Antibody substitutions against a Pseudomonas DUF1652 domain-containing protein

Target sequence: MYSKADIQRVLETAFLPSKCECVIGANDSFSVKLFNPESADVELYIAAIPLSELSTSRSIARLVLSLKEQRDLMGKMELSMKRLG

Starting antibody Fv, numbered sequentially along each chain: VH: DVQLQESGPSLVKPSQTLSLTCSVTGDLLAPGSWSWIRKFPGNRLEYMGFVFGGFLTFYNPSLKSRISITRDTSKNQYYLDLNSVTTEDTATYYCANKQVFYWGQGTLVTVSA VL: DIVLTQSPATLSVTPGNSVSLSCRASQSVGQNLHWYQQKSHESPRLLIKYASTRVSGIPSRFSGSGSGTDFTLSINSVETEDFGMYFCQQANSSPKTFGGGTKLEIK

Folding the sequences together gives this model.
Amino acid sequence: MYSKADIQRVLETAFLPSKCECVIGANDSFSVKLFNPESADVELYIAAIPLSELSTSRSIARLVLSLKEQRDLMGKMELSMKRLG
Amino acid sequence: DVQLQESGPSLVKPSQTLSLTCSVTGDLLAPGSWSWIRKFPGNRLEYMGFVFGGFLTFYNPSLKSRISITRDTSKNQYYLDLNSVTTEDTATYYCANKQVFYWGQGTLVTVSA
Amino acid sequence: DIVLTQSPATLSVTPGNSVSLSCRASQSVGQNLHWYQQKSHESPRLLIKYASTRVSGIPSRFSGSGSGTDFTLSINSVETEDFGMYFCQQANSSPKTFGGGTKLEIK
Repeated sequence: MYSKADIQRVLETAFLPSKCECVIGANDSFSVKLFNPESADVELYIAAIPLSELSTSRSIARLVLSLKEQRDLMGKMELSMKRLG
Repeated sequence: DVQLQESGPSLVKPSQTLSLTCSVTGDLLAPGSWSWIRKFPGNRLEYMGFVFGGFLTFYNPSLKSRISITRDTSKNQYYLDLNSVTTEDTATYYCANKQVFYWGQGTLVTVSA
Repeated sequence: DIVLTQSPATLSVTPGNSVSLSCRASQSVGQNLHWYQQKSHESPRLLIKYASTRVSGIPSRFSGSGSGTDFTLSINSVETEDFGMYFCQQANSSPKTFGGGTKLEIK
């Protein structure tokens, strides 16, 4: 089983230089925010993840991959907006 | 603009599987989580589950043995399968994108013999 | 599951008056609490995200406040278009849950 600190370490390594904030709340619900290290803007946020669903290295890898996909999609949207401007 | 449209049968018999499709039109796949929510007679809302990105899917524990949420990115579609339905599953079903907080128009599914 | 209790169940108001709708959570949800409006024959529409942040395009007469367990949606000078159902929703903890709703109706 992975602790919050273990998951946070994995995320921080995978998303450098972004800062990671992880919280365990009610019903062992996991949340994560990734921040731009200079502006402190939230780059990505997901909450209400049952911690039991993050019990294996495979499940944690799926979280990393899903966050990377979402960041890539956000980047494409930003570039599209620039070309319209 | 992003548009969400639910489709599928309006009548399902007990013990069968309810299958719905959420079709997304407009811009490319929007980032965020894609959810299924249902509204029972009497205005009670239940959050059924969501998919985040291509690899994470989470279900309400009350439905975990019966529910499956999947996606097909090539068709820009999200799917709900709810097996072993009873009359208590009669509801209006919505798909939604939580990052942009848009909801589809909803589709009423009646479960009766 | 986190239970969200909305009160009152029905609120009758004359247009022009102001109202407050309550949502109380059985456990803390921090600020991860959202407010939706649903008019007859329409889909829910997000009004307030994260307890107090009004969504772009929502009239300034709508405001949200609170954190933890006690939340309020305020509508200053209710207009006829505001009548309908209002739901709170928490997204802090699994499973995500909705309140039972408050029906806002004309008096």

All structures and binding effects described here are computed, not measured.

1. Q: Heavy-chain Phe50 and light-chain Ala91 graze target Ala47 and Ala48, while light-chain Tyr50 rests on target Tyr45. Is there any binding penalty from heavy-chain Phe50→Ser with light-chain Tyr50→Asn and Ala91→Leu? A: Yes, a large predicted penalty, so the start remains the running best. No reliable pose emerges, leaving no contacts to explain the result.

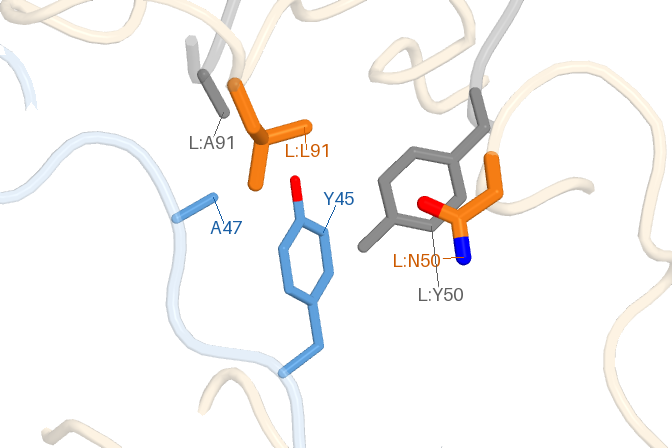
Light-chain Ala91→Leu and Tyr50→Asn near target Tyr45 and Ala47, with old side chains gray, new ones orange and target residues blue. Only one of the repeated predictions is pictured each time, with dashes for its possible hydrogen bonds; the text goes by what most predictions agree on, which may be fewer bonds.

2. Q: Heavy-chain Phe52 lies against target Ile46, Ser66, Leu67 and Gln70; heavy-chain Lys98 and Val100 make no lasting contact. Does the Phe52→Leu, Lys98→Glu, Val100→Arg mutant show enhanced affinity over the running best? A: Yes, predicted affinity is enhanced, and all three carry forward. Leucine keeps the same neighbours, arginine brushes target Met77, and glutamate stays unengaged. Heavy-chain Gln99 gains a hydrogen bond to the target Glu43 backbone, though heavy-chain Arg71 loses its salt bridge to target Glu69. No single substitution can be credited.

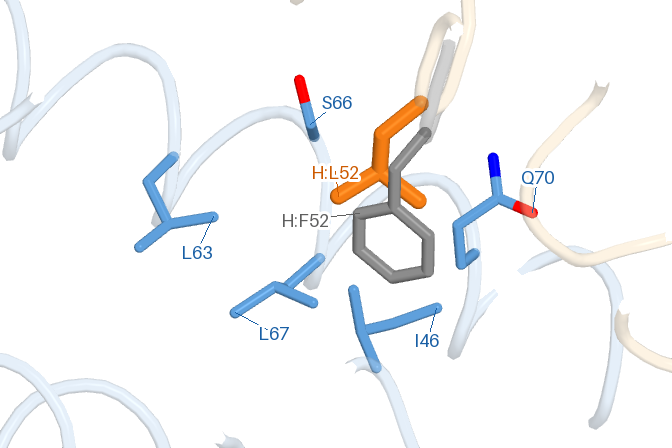
Heavy-chain Phe52→Leu among target Ile46, Ser66, Leu67 and Gln70.

3. Q: Heavy-chain Pro31 sits against target Leu73, Met74 and Met77. Light-chain Lys96 leans on target Ala48, which light-chain Asn92 only grazes. Would heavy-chain Pro31→Gly with light-chain Asn92→Asp and Lys96→Arg hurt binding? A: Yes, it is predicted to hurt. Aspartate and arginine hydrogen-bond to the target backbone at Ala26 and Ala47 respectively, but glycine leaves both methionines. Lost nonpolar packing may contribute.

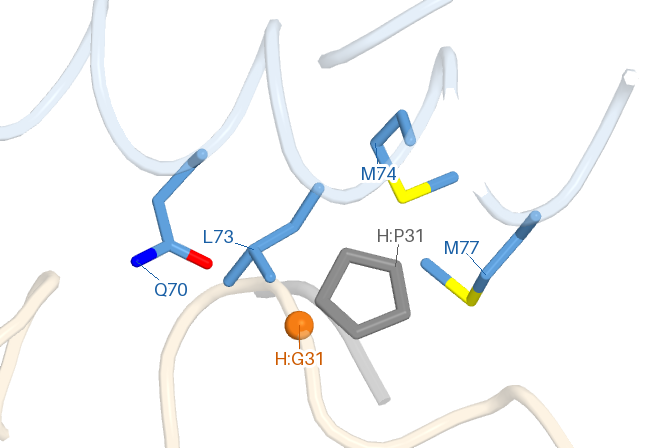
Heavy-chain Pro31→Gly beside target Leu73, Met74 and Met77.

4. Q: Heavy-chain Pro31 meets those methionines, heavy-chain Phe55 covers target Arg62 and Leu65, and heavy-chain Gln99 contacts target Glu43 and Leu44. Any penalty from Pro31→Gly, Phe55→Ala and Gln99→Val? A: None is predicted, and no bonus either, so the running best stands. Glycine and alanine give up packing, but valine reaches target Met74, and new backbone hydrogen bonds form to target Ser66, Glu69 and Gln70. Gains and losses may cancel.

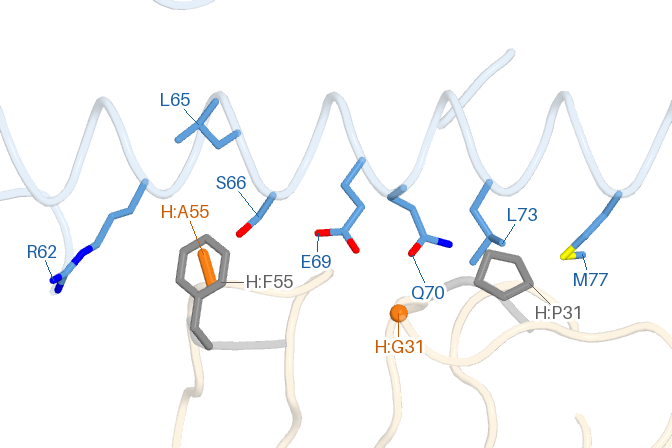
Heavy-chain Phe55→Ala and Pro31→Gly along target Arg62, Leu65, Leu73 and Met77.

5. Q: Light-chain Lys96 rests on target Ala48. Does Lys96→Arg alone enhance affinity? A: No, computed affinity is diminished. Arginine hydrogen-bonds to the target Ala47 backbone, and the salt bridge to target Glu69 returns, but packing is lost at target Ala48, Ile49 and Glu53. The broader charged group may fit poorly beside this loop.

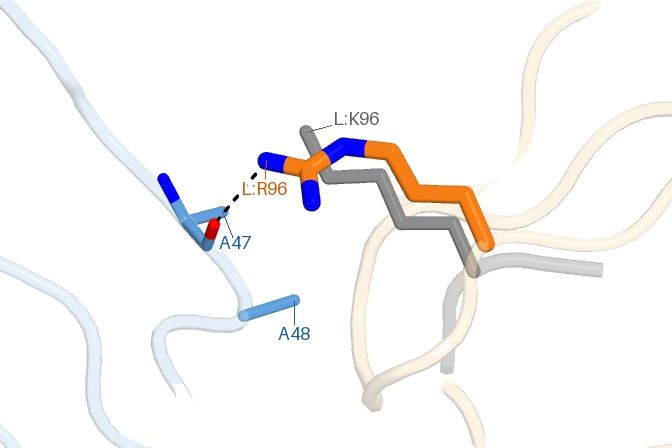
Light-chain Lys96→Arg beside target Ala47 and Ala48.

6. Q: Heavy-chain Ala30 just reaches target Leu73. Would Ala30→Arg hurt how the antibody sticks? A: Yes, it is expected to hurt. Arginine lies against target Met77, but heavy-chain Gln99 loses its bond to target Glu43. The long side chain may shift how the neighbouring loops sit.

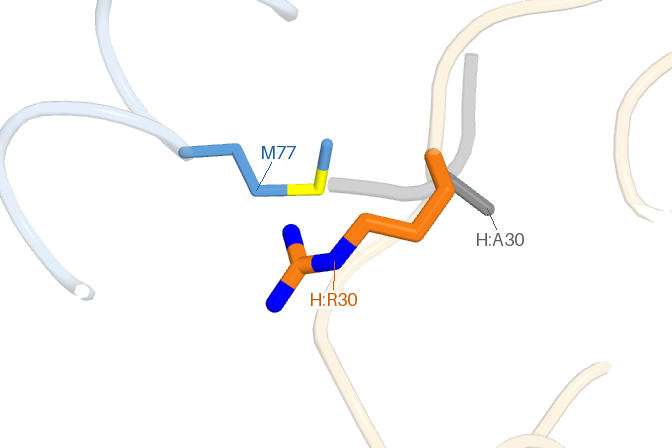
Heavy-chain Ala30→Arg near target Met77.

7. Q: Heavy-chain Gln99 engages target Glu43 and Leu44, light-chain Ser28 skims target Ala26, and light-chain Tyr50 meets target Tyr45. Any penalty from Gln99→Ser, Ser28→Asp and Tyr50→Leu? A: Yes, a predicted penalty. Serine loses hold of the target, aspartate adds nothing, and leucine only brushes target Tyr45. Looser contact with this strand plausibly outweighs backbone hydrogen bonds gained elsewhere.

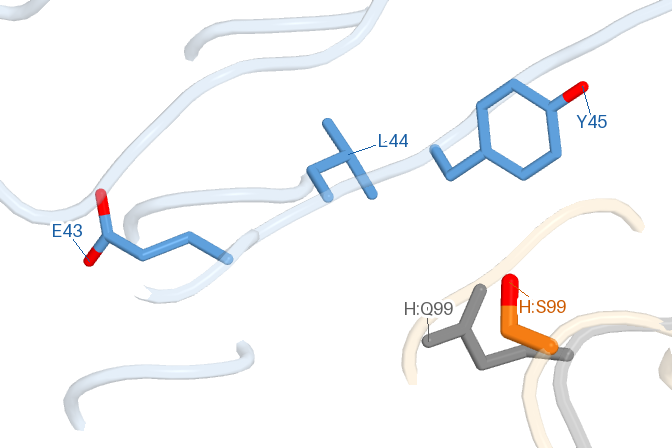
Heavy-chain Gln99→Ser beside target Glu43, Leu44 and Tyr45.

8. Q: Heavy-chain Leu56 contacts target Arg62, Leu63 and Ser66. Does the Leu56→Tyr mutant show enhanced affinity? A: Yes, modelled affinity is enhanced, and this becomes the running best. Tyrosine spans target Ile49 and Leu63 and hydrogen-bonds to target Glu53. Its loop gains backbone bonds to target Ser66 and Glu69, although heavy-chain Phe58 loses some packing. A hydroxyl-tipped ring seems suited to a nonpolar patch bordered by a carboxylate.

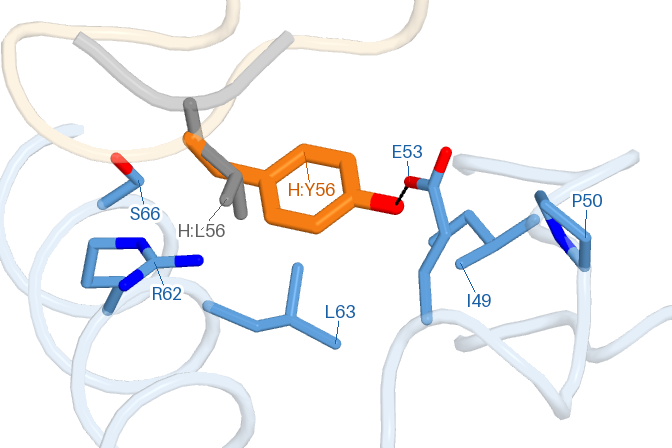
Heavy-chain Leu56→Tyr among target Ile49, Glu53, Leu63 and Ser66.

9. Q: Heavy-chain Pro31 nestles against target Met74 and Met77. Would Pro31→Gly alone hurt binding? A: Yes, it is predicted to hurt. Glycine only skims the helix, and heavy-chain Leu29 loses target Leu73. Proline probably supplies both nonpolar surface and loop rigidity, a loss that the accompanying substitutions in mutant 4 may offset.

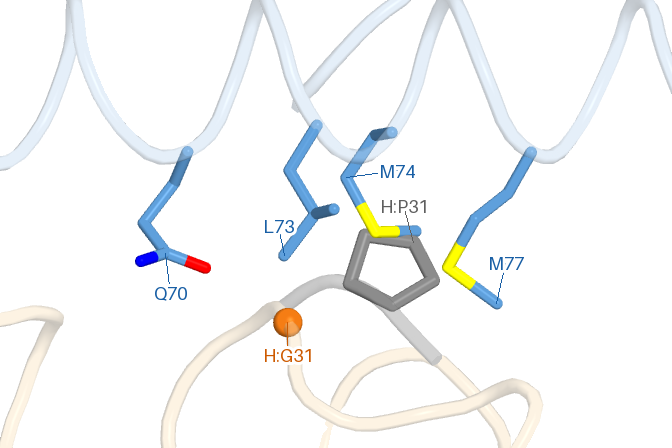
Heavy-chain Pro31→Gly near target Gln70, Leu73, Met74 and Met77.

10. Q: Heavy-chain Ala30 grazes target Leu73, heavy-chain Pro31 meets target Met74 and Met77, and light-chain Lys96 contacts target Ala48. Any penalty from Ala30→Thr, Pro31→Gly and Lys96→Arg? A: Yes, a computed penalty. Hydrogen bonds form to target Gln70 and Ala47, but packing on the methionines disappears. The glycine and arginine substitutions are each unfavorable alone, and threonine evidently does not rescue them.

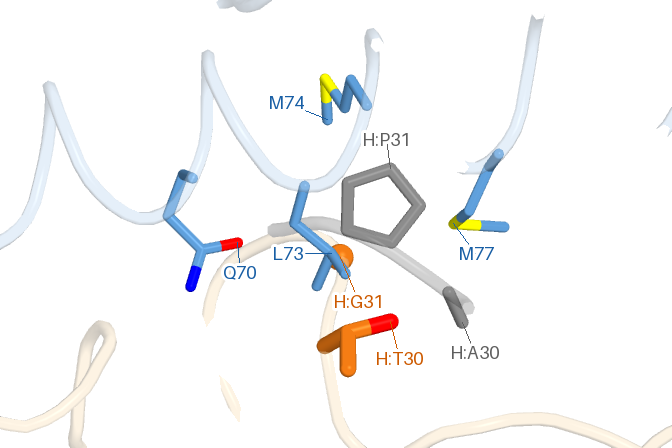
Heavy-chain Pro31→Gly and Ala30→Thr beside target Gln70, Leu73, Met74 and Met77.

11. Q: Light-chain Asn92 lightly touches target Ala26, Ser29 and Ala48. Does Asn92→Asp enhance affinity over the running best? A: No, predicted affinity is comparable, and the substitution is not kept. Aspartate makes the same faint contacts, probably too peripheral for its charge to matter.

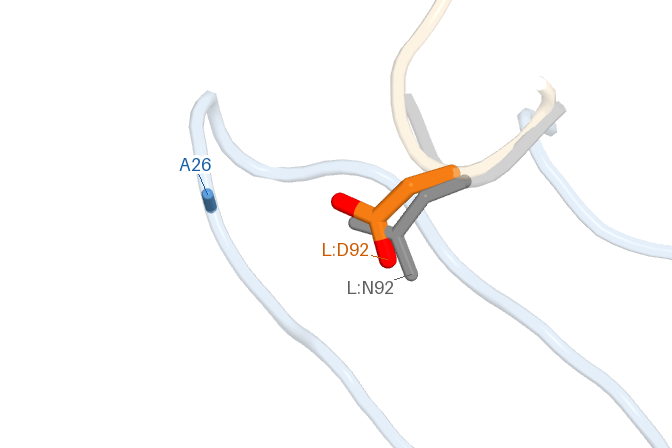
Light-chain Asn92→Asp near target Ala26.

12. Q: Would light-chain Asn92→Gly, removing that same loosely engaged side chain, hurt binding? A: No, no real effect is predicted, and the running best stands. Glycine still grazes target Ser29 and Ala48, while light-chain Ser93 gains a hydrogen bond to target Asn27. The side chain appears dispensable.

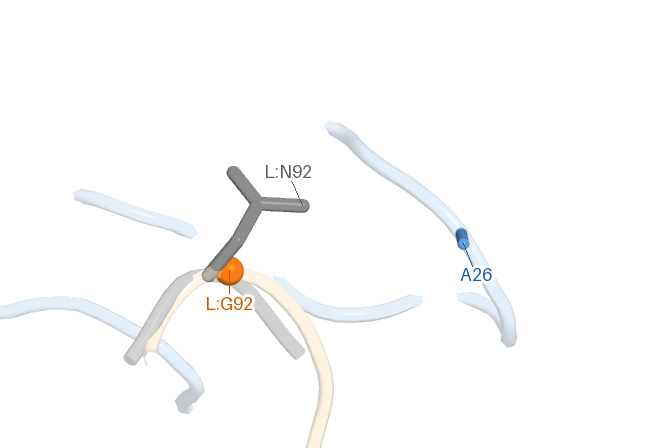
Light-chain Asn92→Gly near target Ala26.

13. Q: Heavy-chain Gly53 skims target Ser66, Glu69 and Gln70. Any penalty from Gly53→Asn? A: Yes, a large predicted penalty. Asparagine presses against target Glu69 and Gln70. Heavy-chain Leu52 loses target Gln70, and heavy-chain Phe55 loses target Leu65 and its backbone bond to target Ser66. A side chain here probably stops the loop from seating closely on the helix.

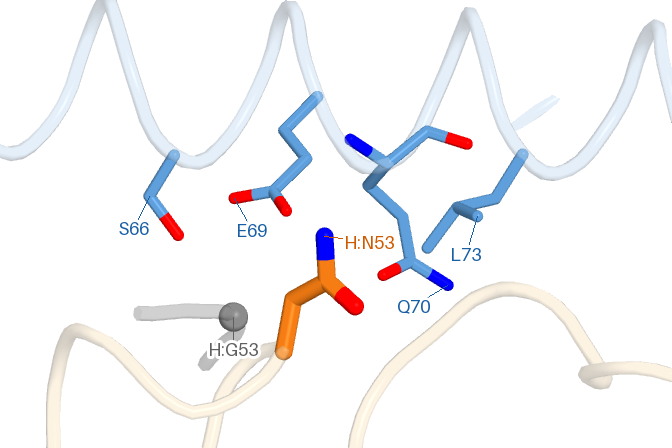
Heavy-chain Gly53→Asn beside target Ser66, Glu69 and Gln70.

14. Q: Heavy-chain Leu29 covers target Leu73 and Met77, the heavy-chain Gly32 backbone bonds to target Gln70, and heavy-chain Gly53 skims the same helix. Does the Leu29→Phe, Gly32→Phe, Gly53→Ser mutant show enhanced affinity? A: No, modelled affinity is greatly diminished. The new rings meet target Met77 and Leu73, and serine's backbone bonds to target Ser66. However, the Gln70 bond disappears, and heavy-chain Leu52 loses target Leu67 and Gln70. Crowding at either former glycine is a plausible cause.

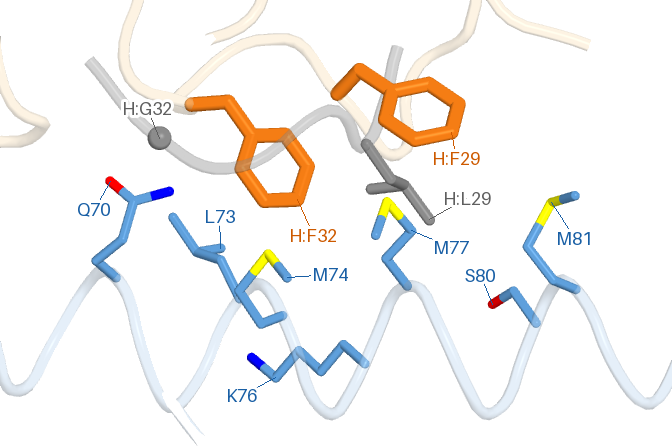
Heavy-chain Leu29→Phe and Gly32→Phe along target Gln70, Leu73, Met74 and Met77.

15. Q: Heavy-chain Phe55 lies across target Arg62, Leu65 and Ser66. Would Phe55→Ser hurt binding? A: Yes, it is predicted to hurt badly. Serine keeps target Arg62 and a backbone bond to target Ser66 but loses target Leu65, and heavy-chain Tyr56 loses its bond to target Glu53. Nonpolar contact here may steady the loop. Alanine is tolerated in mutant 4, so the cost may depend on serine's polarity or on the surrounding residues.

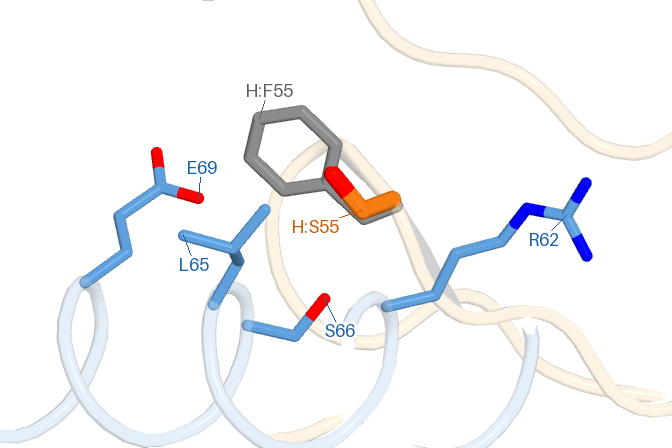
Heavy-chain Phe55→Ser beside target Arg62, Leu65 and Ser66.

16. Q: Heavy-chain Phe55 covers that same patch, heavy-chain Tyr56 engages target Ile49, Glu53 and Leu63, and light-chain Ser93 bonds to the target Ala26 backbone. Any penalty from Phe55→Gln, Tyr56→Asn and Ser93→Tyr? A: Yes, a steep computed penalty. Glutamine scarcely reaches target Arg62, asparagine hydrogen-bonds to target Leu63 and Ser66, and the new tyrosine rests on target Gly25, Ala26 and Ser29. These contacts probably cannot replace the two heavy-chain rings.

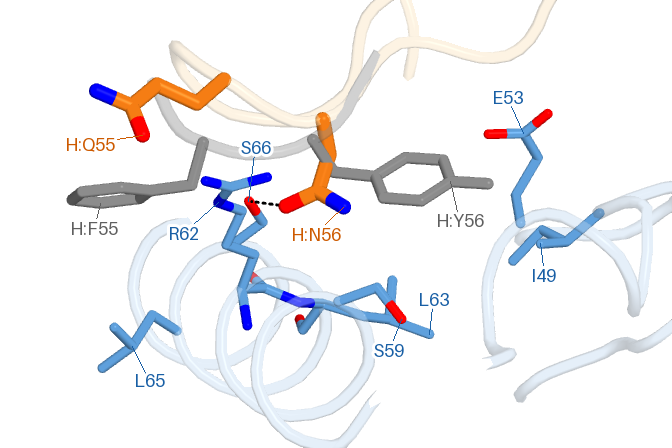
Heavy-chain Tyr56→Asn and Phe55→Gln among target Ile49, Glu53, Arg62, Leu63 and Leu65.

17. Q: Heavy-chain Gly32 bonds through its backbone to target Gln70, light-chain Ser28 grazes target Ala26, and light-chain Tyr50 meets target Tyr45. Do Gly32→Leu, Ser28→Ala and Tyr50→Met enhance affinity? A: No, predicted affinity is sharply diminished. Methionine retains target Tyr45 and alanine is unengaged, while leucine trades the Gln70 bond for packing on target Leu73. Bonds to target Glu43 and Glu53 also vanish. As in mutant 14, bulk at heavy-chain position 32 is suspect, though not isolated.

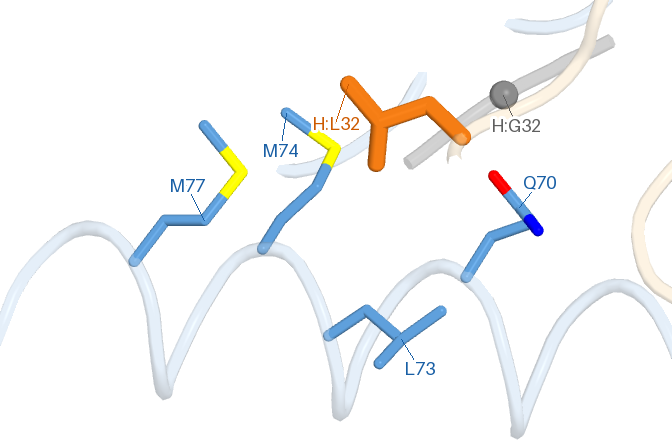
Heavy-chain Gly32→Leu near target Gln70 and Leu73, with the old binder laid onto the new pose.

The overall best is mutant 8, carrying heavy-chain Phe52→Leu, Leu56→Tyr, Lys98→Glu and Val100→Arg. It is predicted to bind far better than the start, with moderate confidence in the modelled interface.

Final sequence: VH: DVQLQESGPSLVKPSQTLSLTCSVTGDLLAPGSWSWIRKFPGNRLEYMGFVLGGFYTFYNPSLKSRISITRDTSKNQYYLDLNSVTTEDTATYYCANEQRFYWGQGTLVTVSA VL: DIVLTQSPATLSVTPGNSVSLSCRASQSVGQNLHWYQQKSHESPRLLIKYASTRVSGIPSRFSGSGSGTDFTLSINSVETEDFGMYFCQQANSSPKTFGGGTKLEIK

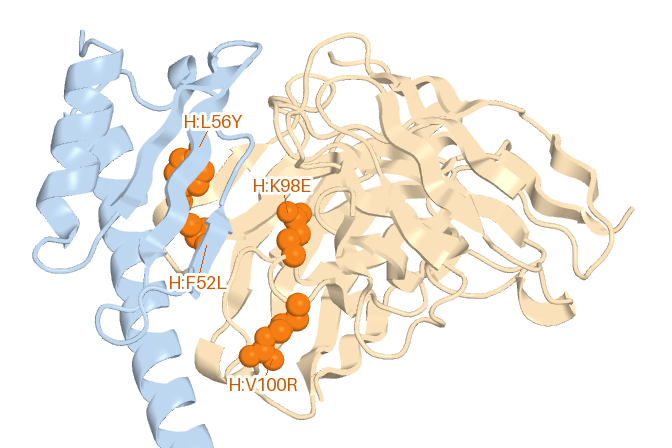
The whole final complex, target pale blue and binder pale orange, with side chains that differ from the start as orange spheres.

The predictions favor a heavy chain seated closely along the target helix from Arg62 to Met77. Heavy-chain Leu29, Pro31, Leu52 and Phe55 supply nonpolar packing, while heavy-chain Tyr56 pairs a ring with a hydrogen bond to target Glu53. Heavy-chain Leu52, Glu98 and Arg100 are supported only as a set. Along target residues 43 to 48, the predictions favor keeping the long polar heavy-chain Gln99, the aromatic light-chain Tyr50 and light-chain Lys96, though only the last is tested alone. Light-chain position 92 tolerates aspartate or glycine.

They disfavor side chains at heavy-chain Gly53 and probably Gly32; arginine at heavy-chain position 30 or light-chain position 96; glycine at heavy-chain position 31; and polar replacements for heavy-chain Phe55. An added hydrogen bond seldom improves predicted binding when existing packing is lost with it.